# Shaping a minibinder against L-rhamnose 1-epimerase

The starting design is a 74-residue minibinder whose three helices lie against L-rhamnose 1-epimerase from Actinomycetes.

Target sequence: MTADGHERYAFRLQVSPDRLTEYARRHAEVWPEMLQALHDSGWHSYSLFASPDGLLVGYVEAISLESAQAAMARTDVNARWQASMAEFFSSLDGTPPDEGFELLTQVFNLEAQLGLPGGGRYPTPHTTTTEEAS

Starting design: STLREQYRARQLEIMYRVVDADDDEEADRLIAELDRAKEQAKRELPPDEFREVMGQLRREYFLTMMMGIRPPVQ

Backbone model:
Amino acid sequence: MTADGHERYAFRLQVSPDRLTEYARRHAEVWPEMLQALHDSGWHSYSLFASPDGLLVGYVEAISLESAQAAMARTDVNARWQASMAEFFSSLDGTPPDEGFELLTQVFNLEAQLGLPGGGRYPTPHTTTTEEAS
Amino acid sequence: STLREQYRARQLEIMYRVVDADDDEEADRLIAELDRAKEQAKRELPPDEFREVMGQLRREYFLTMMMGIRPPVQ
């Protein structure tokens, strides 16, 4: 949990390597209405990182990722954005587009081990019950 | 386990109700209900099962948000 009471989430996705440059280009200038909806839905410090092989790693902070996802799913701008992005996740052979998504487990946080504000707790023998919300 | 499946199904059902809500006030009440259902599951399930449920739910929520696809609740 960050100092603001947000949980930390990391996830991976896969896009075709041939489409990565265009994917990145579209994320360089995300629609202002989409940016506003993400912010208003509770997505904080949201970043996407890419490797040349098409692996994407997302990082985001939210009070609850599922609540933030639910709020976004209600918006018209999200529906339009996702339709515009569908080409990057469609399989060439019809394979379901969700095959790349995986939520990742936090295994280390520096500030947590140092006992600093915003570090939160992660599973250790004496603090295992509350710090893992994902 | 049947309990794990019950907590997953309940949360997924509430999520679909949030998306379908007619106004923002109803959606906000349902989001609060979703948060309470998550906290109940966290209290009632072993930590490893809770993590597994939440990993699966977040994938299902991703499909709902990203693709407009609704995996079956049960």

The binder's first two helices meet a helical stretch of the target that includes E66, A70 and R74. Its third helix supplies R58 and R59, which form salt bridges with target E66 and D98, respectively. Farther along, binder F62, M66 and M67 reach a nonpolar surface that includes target L13, F89 and F101.

Each design below makes one replacement in the parent, meaning the best design so far. All structures and binding effects come from computation rather than measurement.

## The margins of the interface

Variant F50V is predicted to be affinity-preserving. Neither phenylalanine nor valine makes a lasting target contact from this position in helix 3, which probably explains the tolerance. Binder M15 loses its contact with target A70 at no evident cost, and the parent is retained.

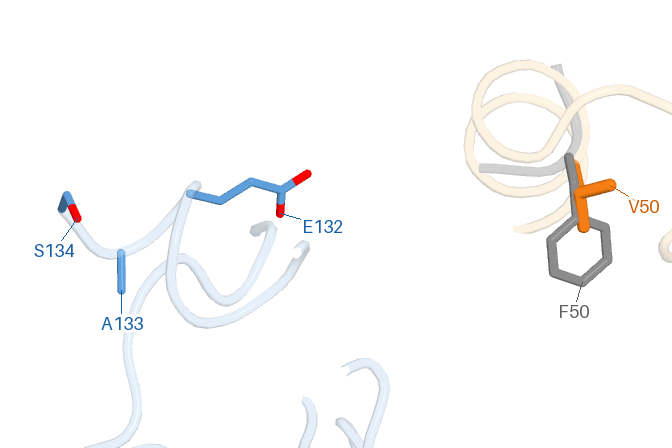
F50V, with the old side chain in gray, the new one in orange, and target E132, A133 and S134 in blue. Only one of the repeated predictions is pictured each time, with dashes for its possible hydrogen bonds; a bond that most other predictions lack is treated as absent in the text.

Compared with the parent, the V19D variant is predicted to bind far more weakly. In helix 1, V19 only grazes target A73 and R74, yet with aspartate the binder cannot be placed reliably. A carboxylate here may lose water without pairing well with R74, and aspartate is also a poor helix former. Valine stays.

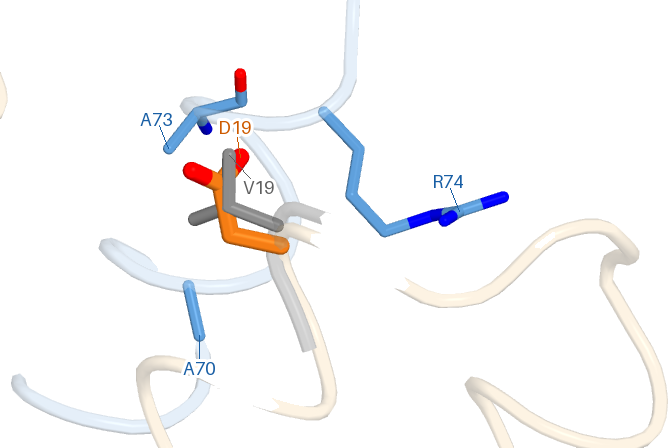
V19D beside target A70, A73 and R74.

## The middle of helix 3

For binding to the target, R59N is computed to be harmful. The arginine lies against target D98 and F101 and forms a salt bridge with D98, whereas the variant has no dependable bound structure. Asparagine likely lacks the reach and charge that this site favors, and it is not kept.

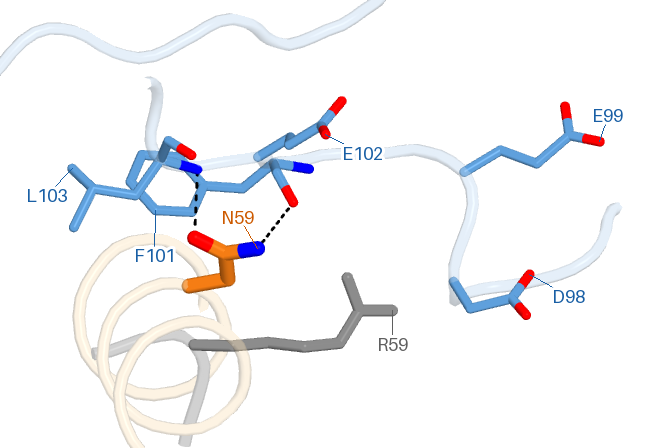
R59N with target D98, F101 and their neighbors.

Variant F62M is predicted to be strongly affinity-enhancing. Phenylalanine touches target L13 and F101, while methionine keeps F101 and exchanges L13 for F11 and W43. Binder R58 also gains a backbone hydrogen bond with target Q69. A flexible nonpolar chain seems to fit among these aromatic residues better than a rigid ring does. This design becomes the parent.

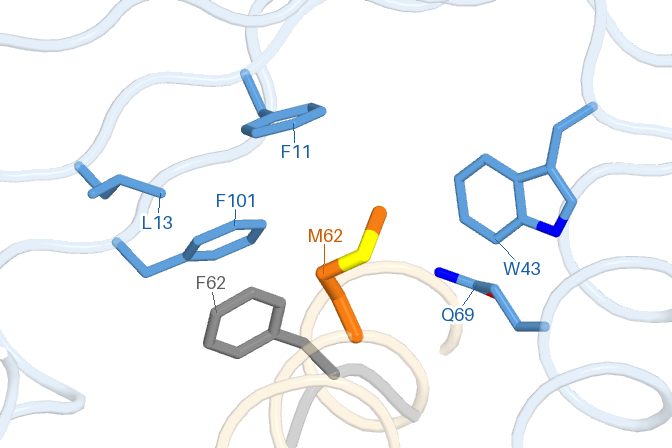
F62M among target F11, L13, W43, Q69 and F101.

Against this new parent, the R58N variant is expected to bind much more weakly. R58 rests on target Y9, L65 and L103, hydrogen-bonds to Y9, pairs with E66 and makes the backbone hydrogen bond with Q69. No reliable placement emerges with asparagine, which presumably cannot replace either the long nonpolar stem or the charged tip. Arginine stays.

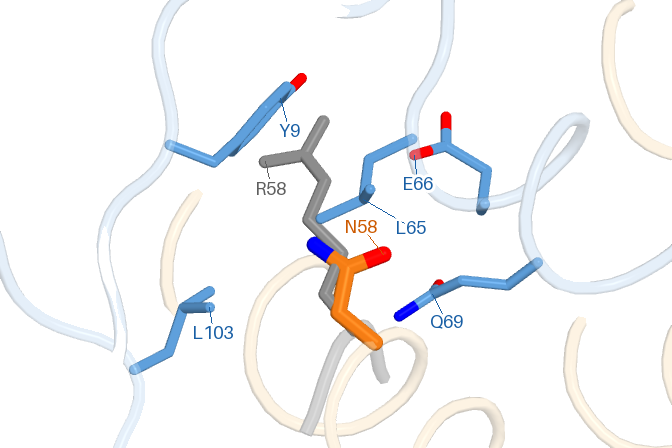
R58N laid onto the parent's pose, with target Y9, L65, E66, Q69 and L103.

## The face of helix 2

L34G is computed to be very harmful to binding. Leucine leans on target E66, and with glycine the bound arrangement becomes uncertain. Removing the side chain probably costs both packing and helix stability, since glycine gives the backbone more freedom to unfold. The parent stands.

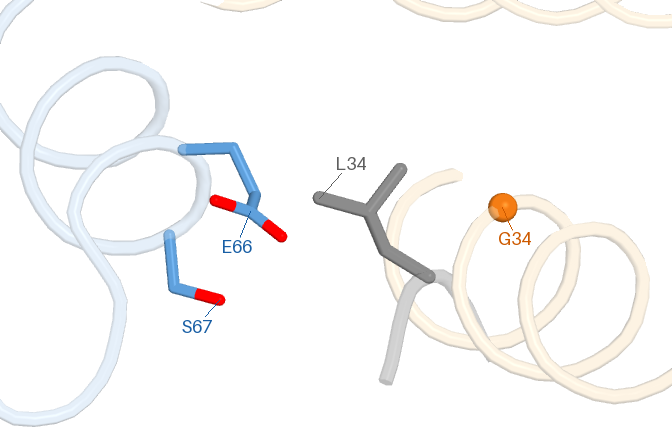
L34G near target E66 and S67.

## Helix 3 beside target D98

Variant R59Y is predicted to be sharply affinity-lowering. In the present parent, R59 hydrogen-bonds to the backbone of target D98 and F101 and lies against F101. The tyrosine variant yields no trustworthy complex and is set aside. Together with the asparagine result, this suggests that a neutral polar group, small or large, is a poor substitute for a flexible cation.

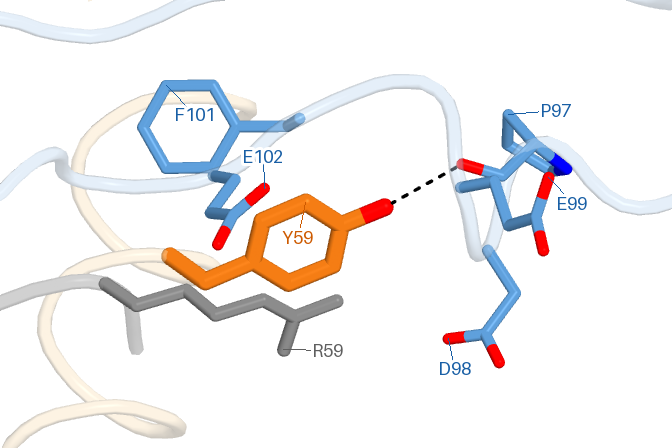
R59Y with target P97, D98, E99, F101 and E102.

## Helix 2 beside target R74

Relative to the parent, the A27E variant is modelled as a far weaker binder. A27 sits against target R74, so glutamate might seem to offer a salt bridge, but the variant finds no well-defined position on the target. The likeliest reading is that this close approach leaves room only for a small side chain. Alanine stays.

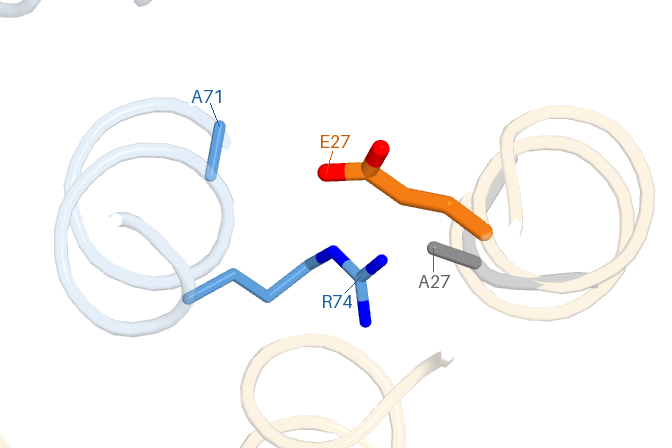
A27E laid onto the parent's pose, beside target A71 and R74.

## Helix 3 and the target's aromatic surface

For predicted binding, M67F is highly beneficial. Both side chains, at the end of helix 3, contact target F89 and P97. Elsewhere, binder M66 gains target L13, while binder M15 loses target Q69. Since position 67 keeps the same partners, the gain may reflect how well a flat ring fits against phenylalanine and proline. M67F joins F62M in the parent.

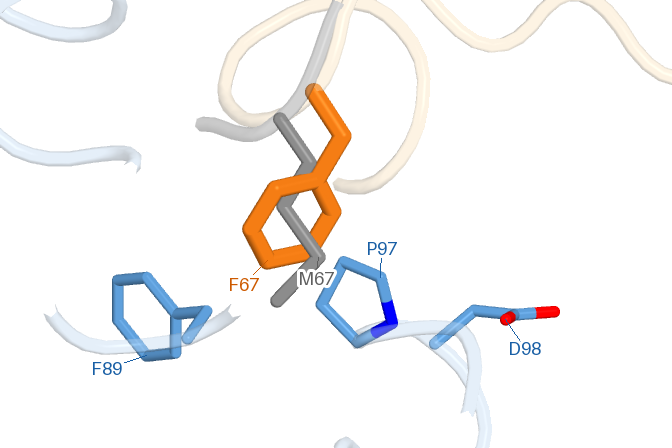
M67F beside target F89, P97 and D98.

Variant M62K is predicted to be strongly affinity-lowering. Methionine nestles among target F11, W43 and F101, but lysine holds no persistent contact. The binder shifts, gaining some contacts through helices 1 and 2 but losing others, including the packing of its R58 on target Y9. Lysine is also long and flexible, so its charge is the probable liability in this nonpolar site. Methionine stays.

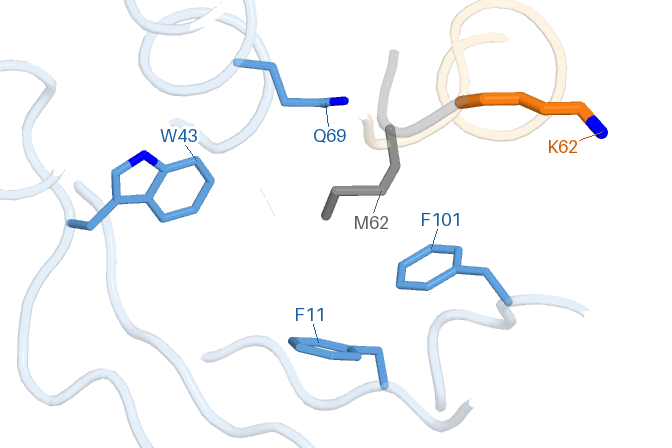
M62K among target F11, W43, Q69 and F101.

The R59K variant and the parent are expected to bind about equally well. Lysine keeps the contact with target F101 but lacks arginine's hydrogen bond to the backbone of target D98. Given the asparagine and tyrosine results, a long, positive side chain appears to matter more than that particular bond. The parent keeps arginine.

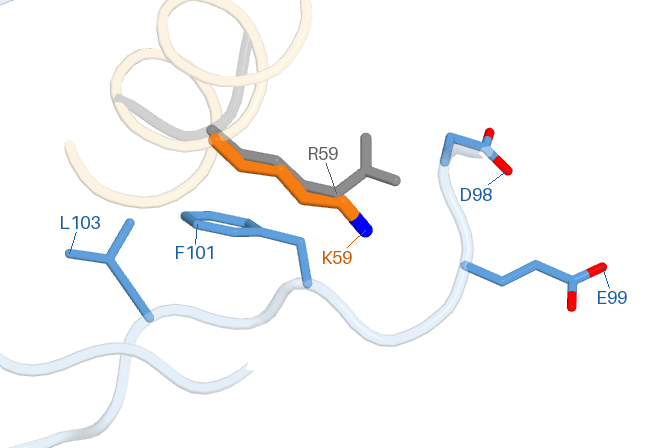
R59K with target D98, E99, F101 and L103.

F67Y is computed to be very harmful to binding. Tyrosine touches target F89 and P97 just as phenylalanine does, so the contacts do not explain the result. One possibility is that the added hydroxyl is shielded from water without finding a partner. Phenylalanine is retained.

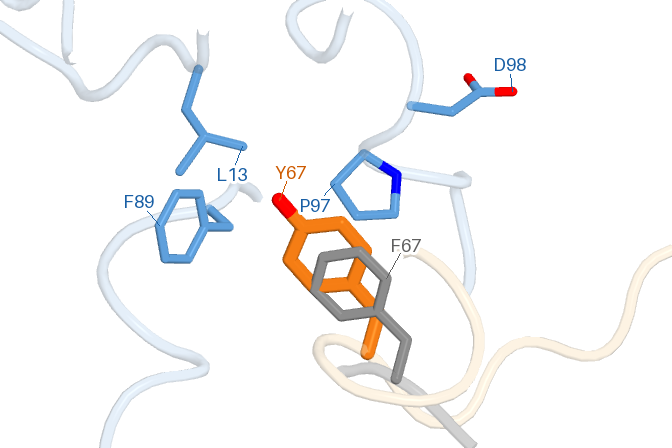
F67Y with target L13, F89, P97 and D98.

## Helix 1 and the following loop

Variant M15H is predicted to be affinity-enhancing. Histidine rests on target A70, as methionine does, and across the interface binder F67 gains a contact with target D98. The local contacts offer no clear cause, although a subtle change in how the binder sits could contribute. M15H is carried forward with F62M and M67F.

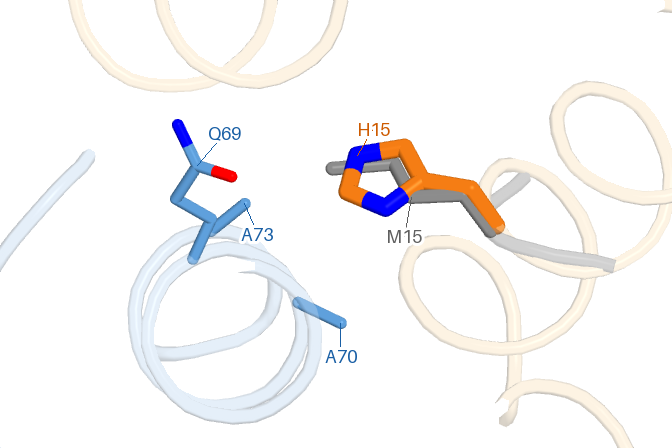
M15H beside target Q69, A70 and A73.

Set against the updated parent, the A21K variant is modelled as binding about the same. Either loop residue makes a backbone hydrogen bond with target R74. That bond does not use the binder's side chain, which plausibly explains why a longer, charged one is tolerated. Alanine stays.

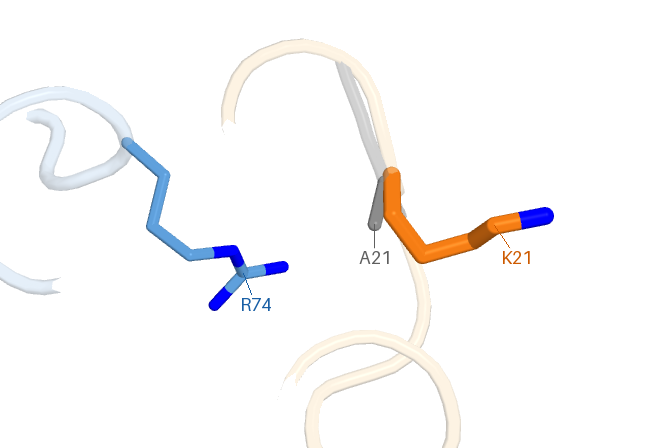
A21K beside target R74.

## Along the binding face of helix 3

For binding to the target, F67D is predicted to be severely harmful. The ring covers target F89, P97 and D98, whereas aspartate maintains no contact. The binder shifts, and its I69 loses touch with target D98. Lost nonpolar surface and repulsion from D98 are both likely causes, and the replacement is dropped.

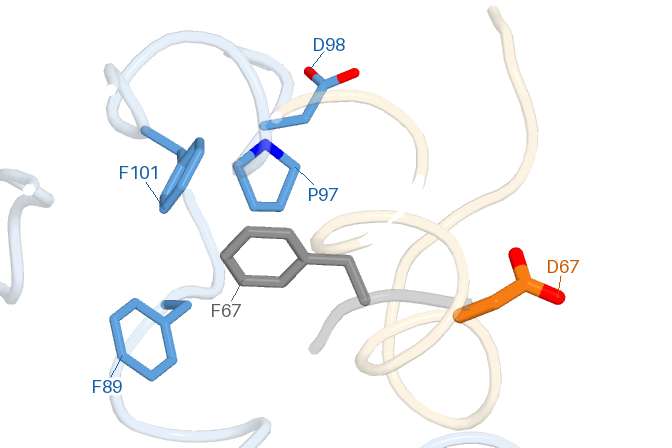
F67D with target F89, P97, D98 and F101.

Variant R58Y is computed to be strongly affinity-lowering. Tyrosine preserves contact with target L65, E66 and L103 and the backbone hydrogen bond with Q69, but it loses Y9 and trades the E66 salt bridge for a hydrogen bond. Binder V18 gains target R74, yet binder I31, M54 and M62 lose contacts, and binder D35 comes close to the like-charged target E66. As with asparagine, the missing positive charge appears costly. Arginine stays.

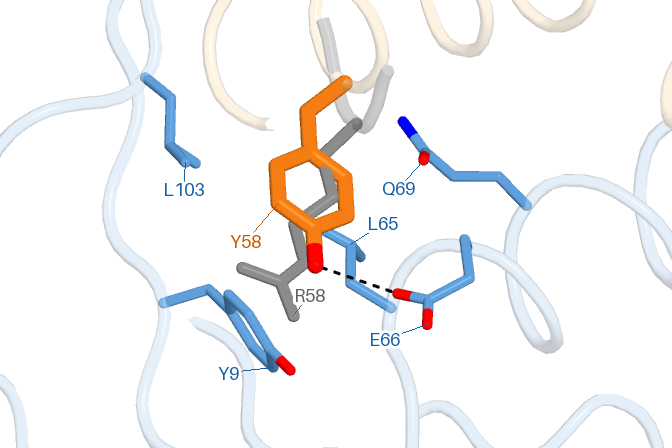
R58Y among target Y9, L65, E66, Q69 and L103.

The M66L variant is expected to bind about as well as the parent. Methionine touches target L13, while leucine touches target F101 and binder F67 picks up L13. The nonpolar packing seems to be redistributed without net gain, and the parent is unchanged.

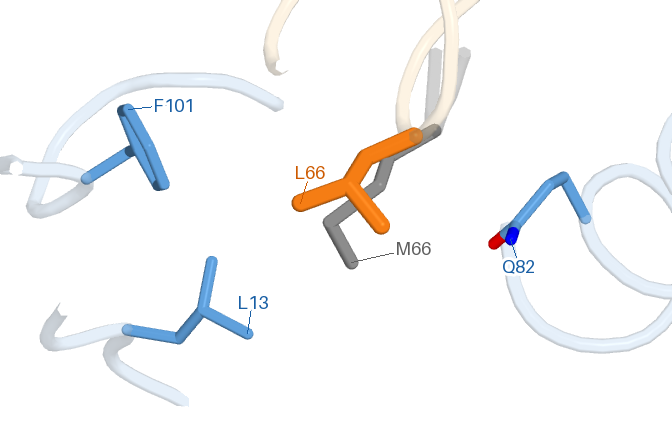
M66L with target L13, Q82 and F101.

## The interface as a whole

The best design of the series carries M15H, F62M and M67F. It is predicted to bind far better than the starting design, and its interface is modelled with confidence.

Final design: STLREQYRARQLEIHYRVVDADDDEEADRLIAELDRAKEQAKRELPPDEFREVMGQLRREYMLTMMFGIRPPVQ

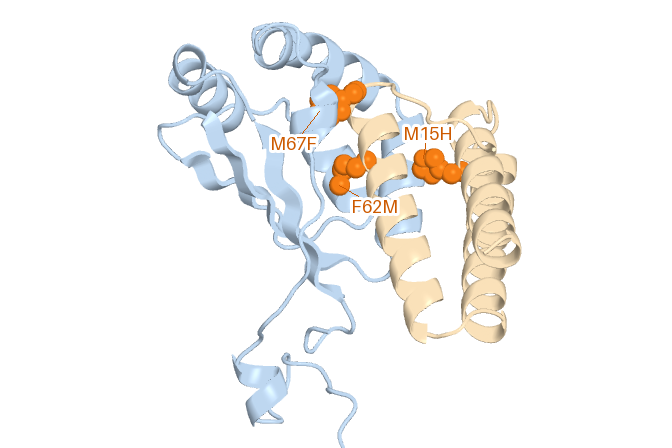
The final complex, with the target in pale blue, the binder in pale orange, and the side chains changed by M15H, F62M and M67F as orange spheres.

The predictions favor a binder whose third helix combines nonpolar packing with positive charge. Position 62 does best with flexible methionine among target F11, W43 and F101, and position 67 with phenylalanine against target F89 and P97. Position 58 favors arginine, which both packs and pairs with target E66. Position 59 accepts arginine or lysine, and position 66 methionine or leucine.

On the other helices, the predictions favor histidine at 15, valine at 19, a small alanine at 27 and leucine at 34, while positions 21 and 50 elsewhere in the binder tolerate the replacements tried. They argue against acidic residues at 19, 27 and 67, glycine at 34, lysine at 62, a hydroxyl on the ring at 67, and loss of the positive charge at 58 or 59.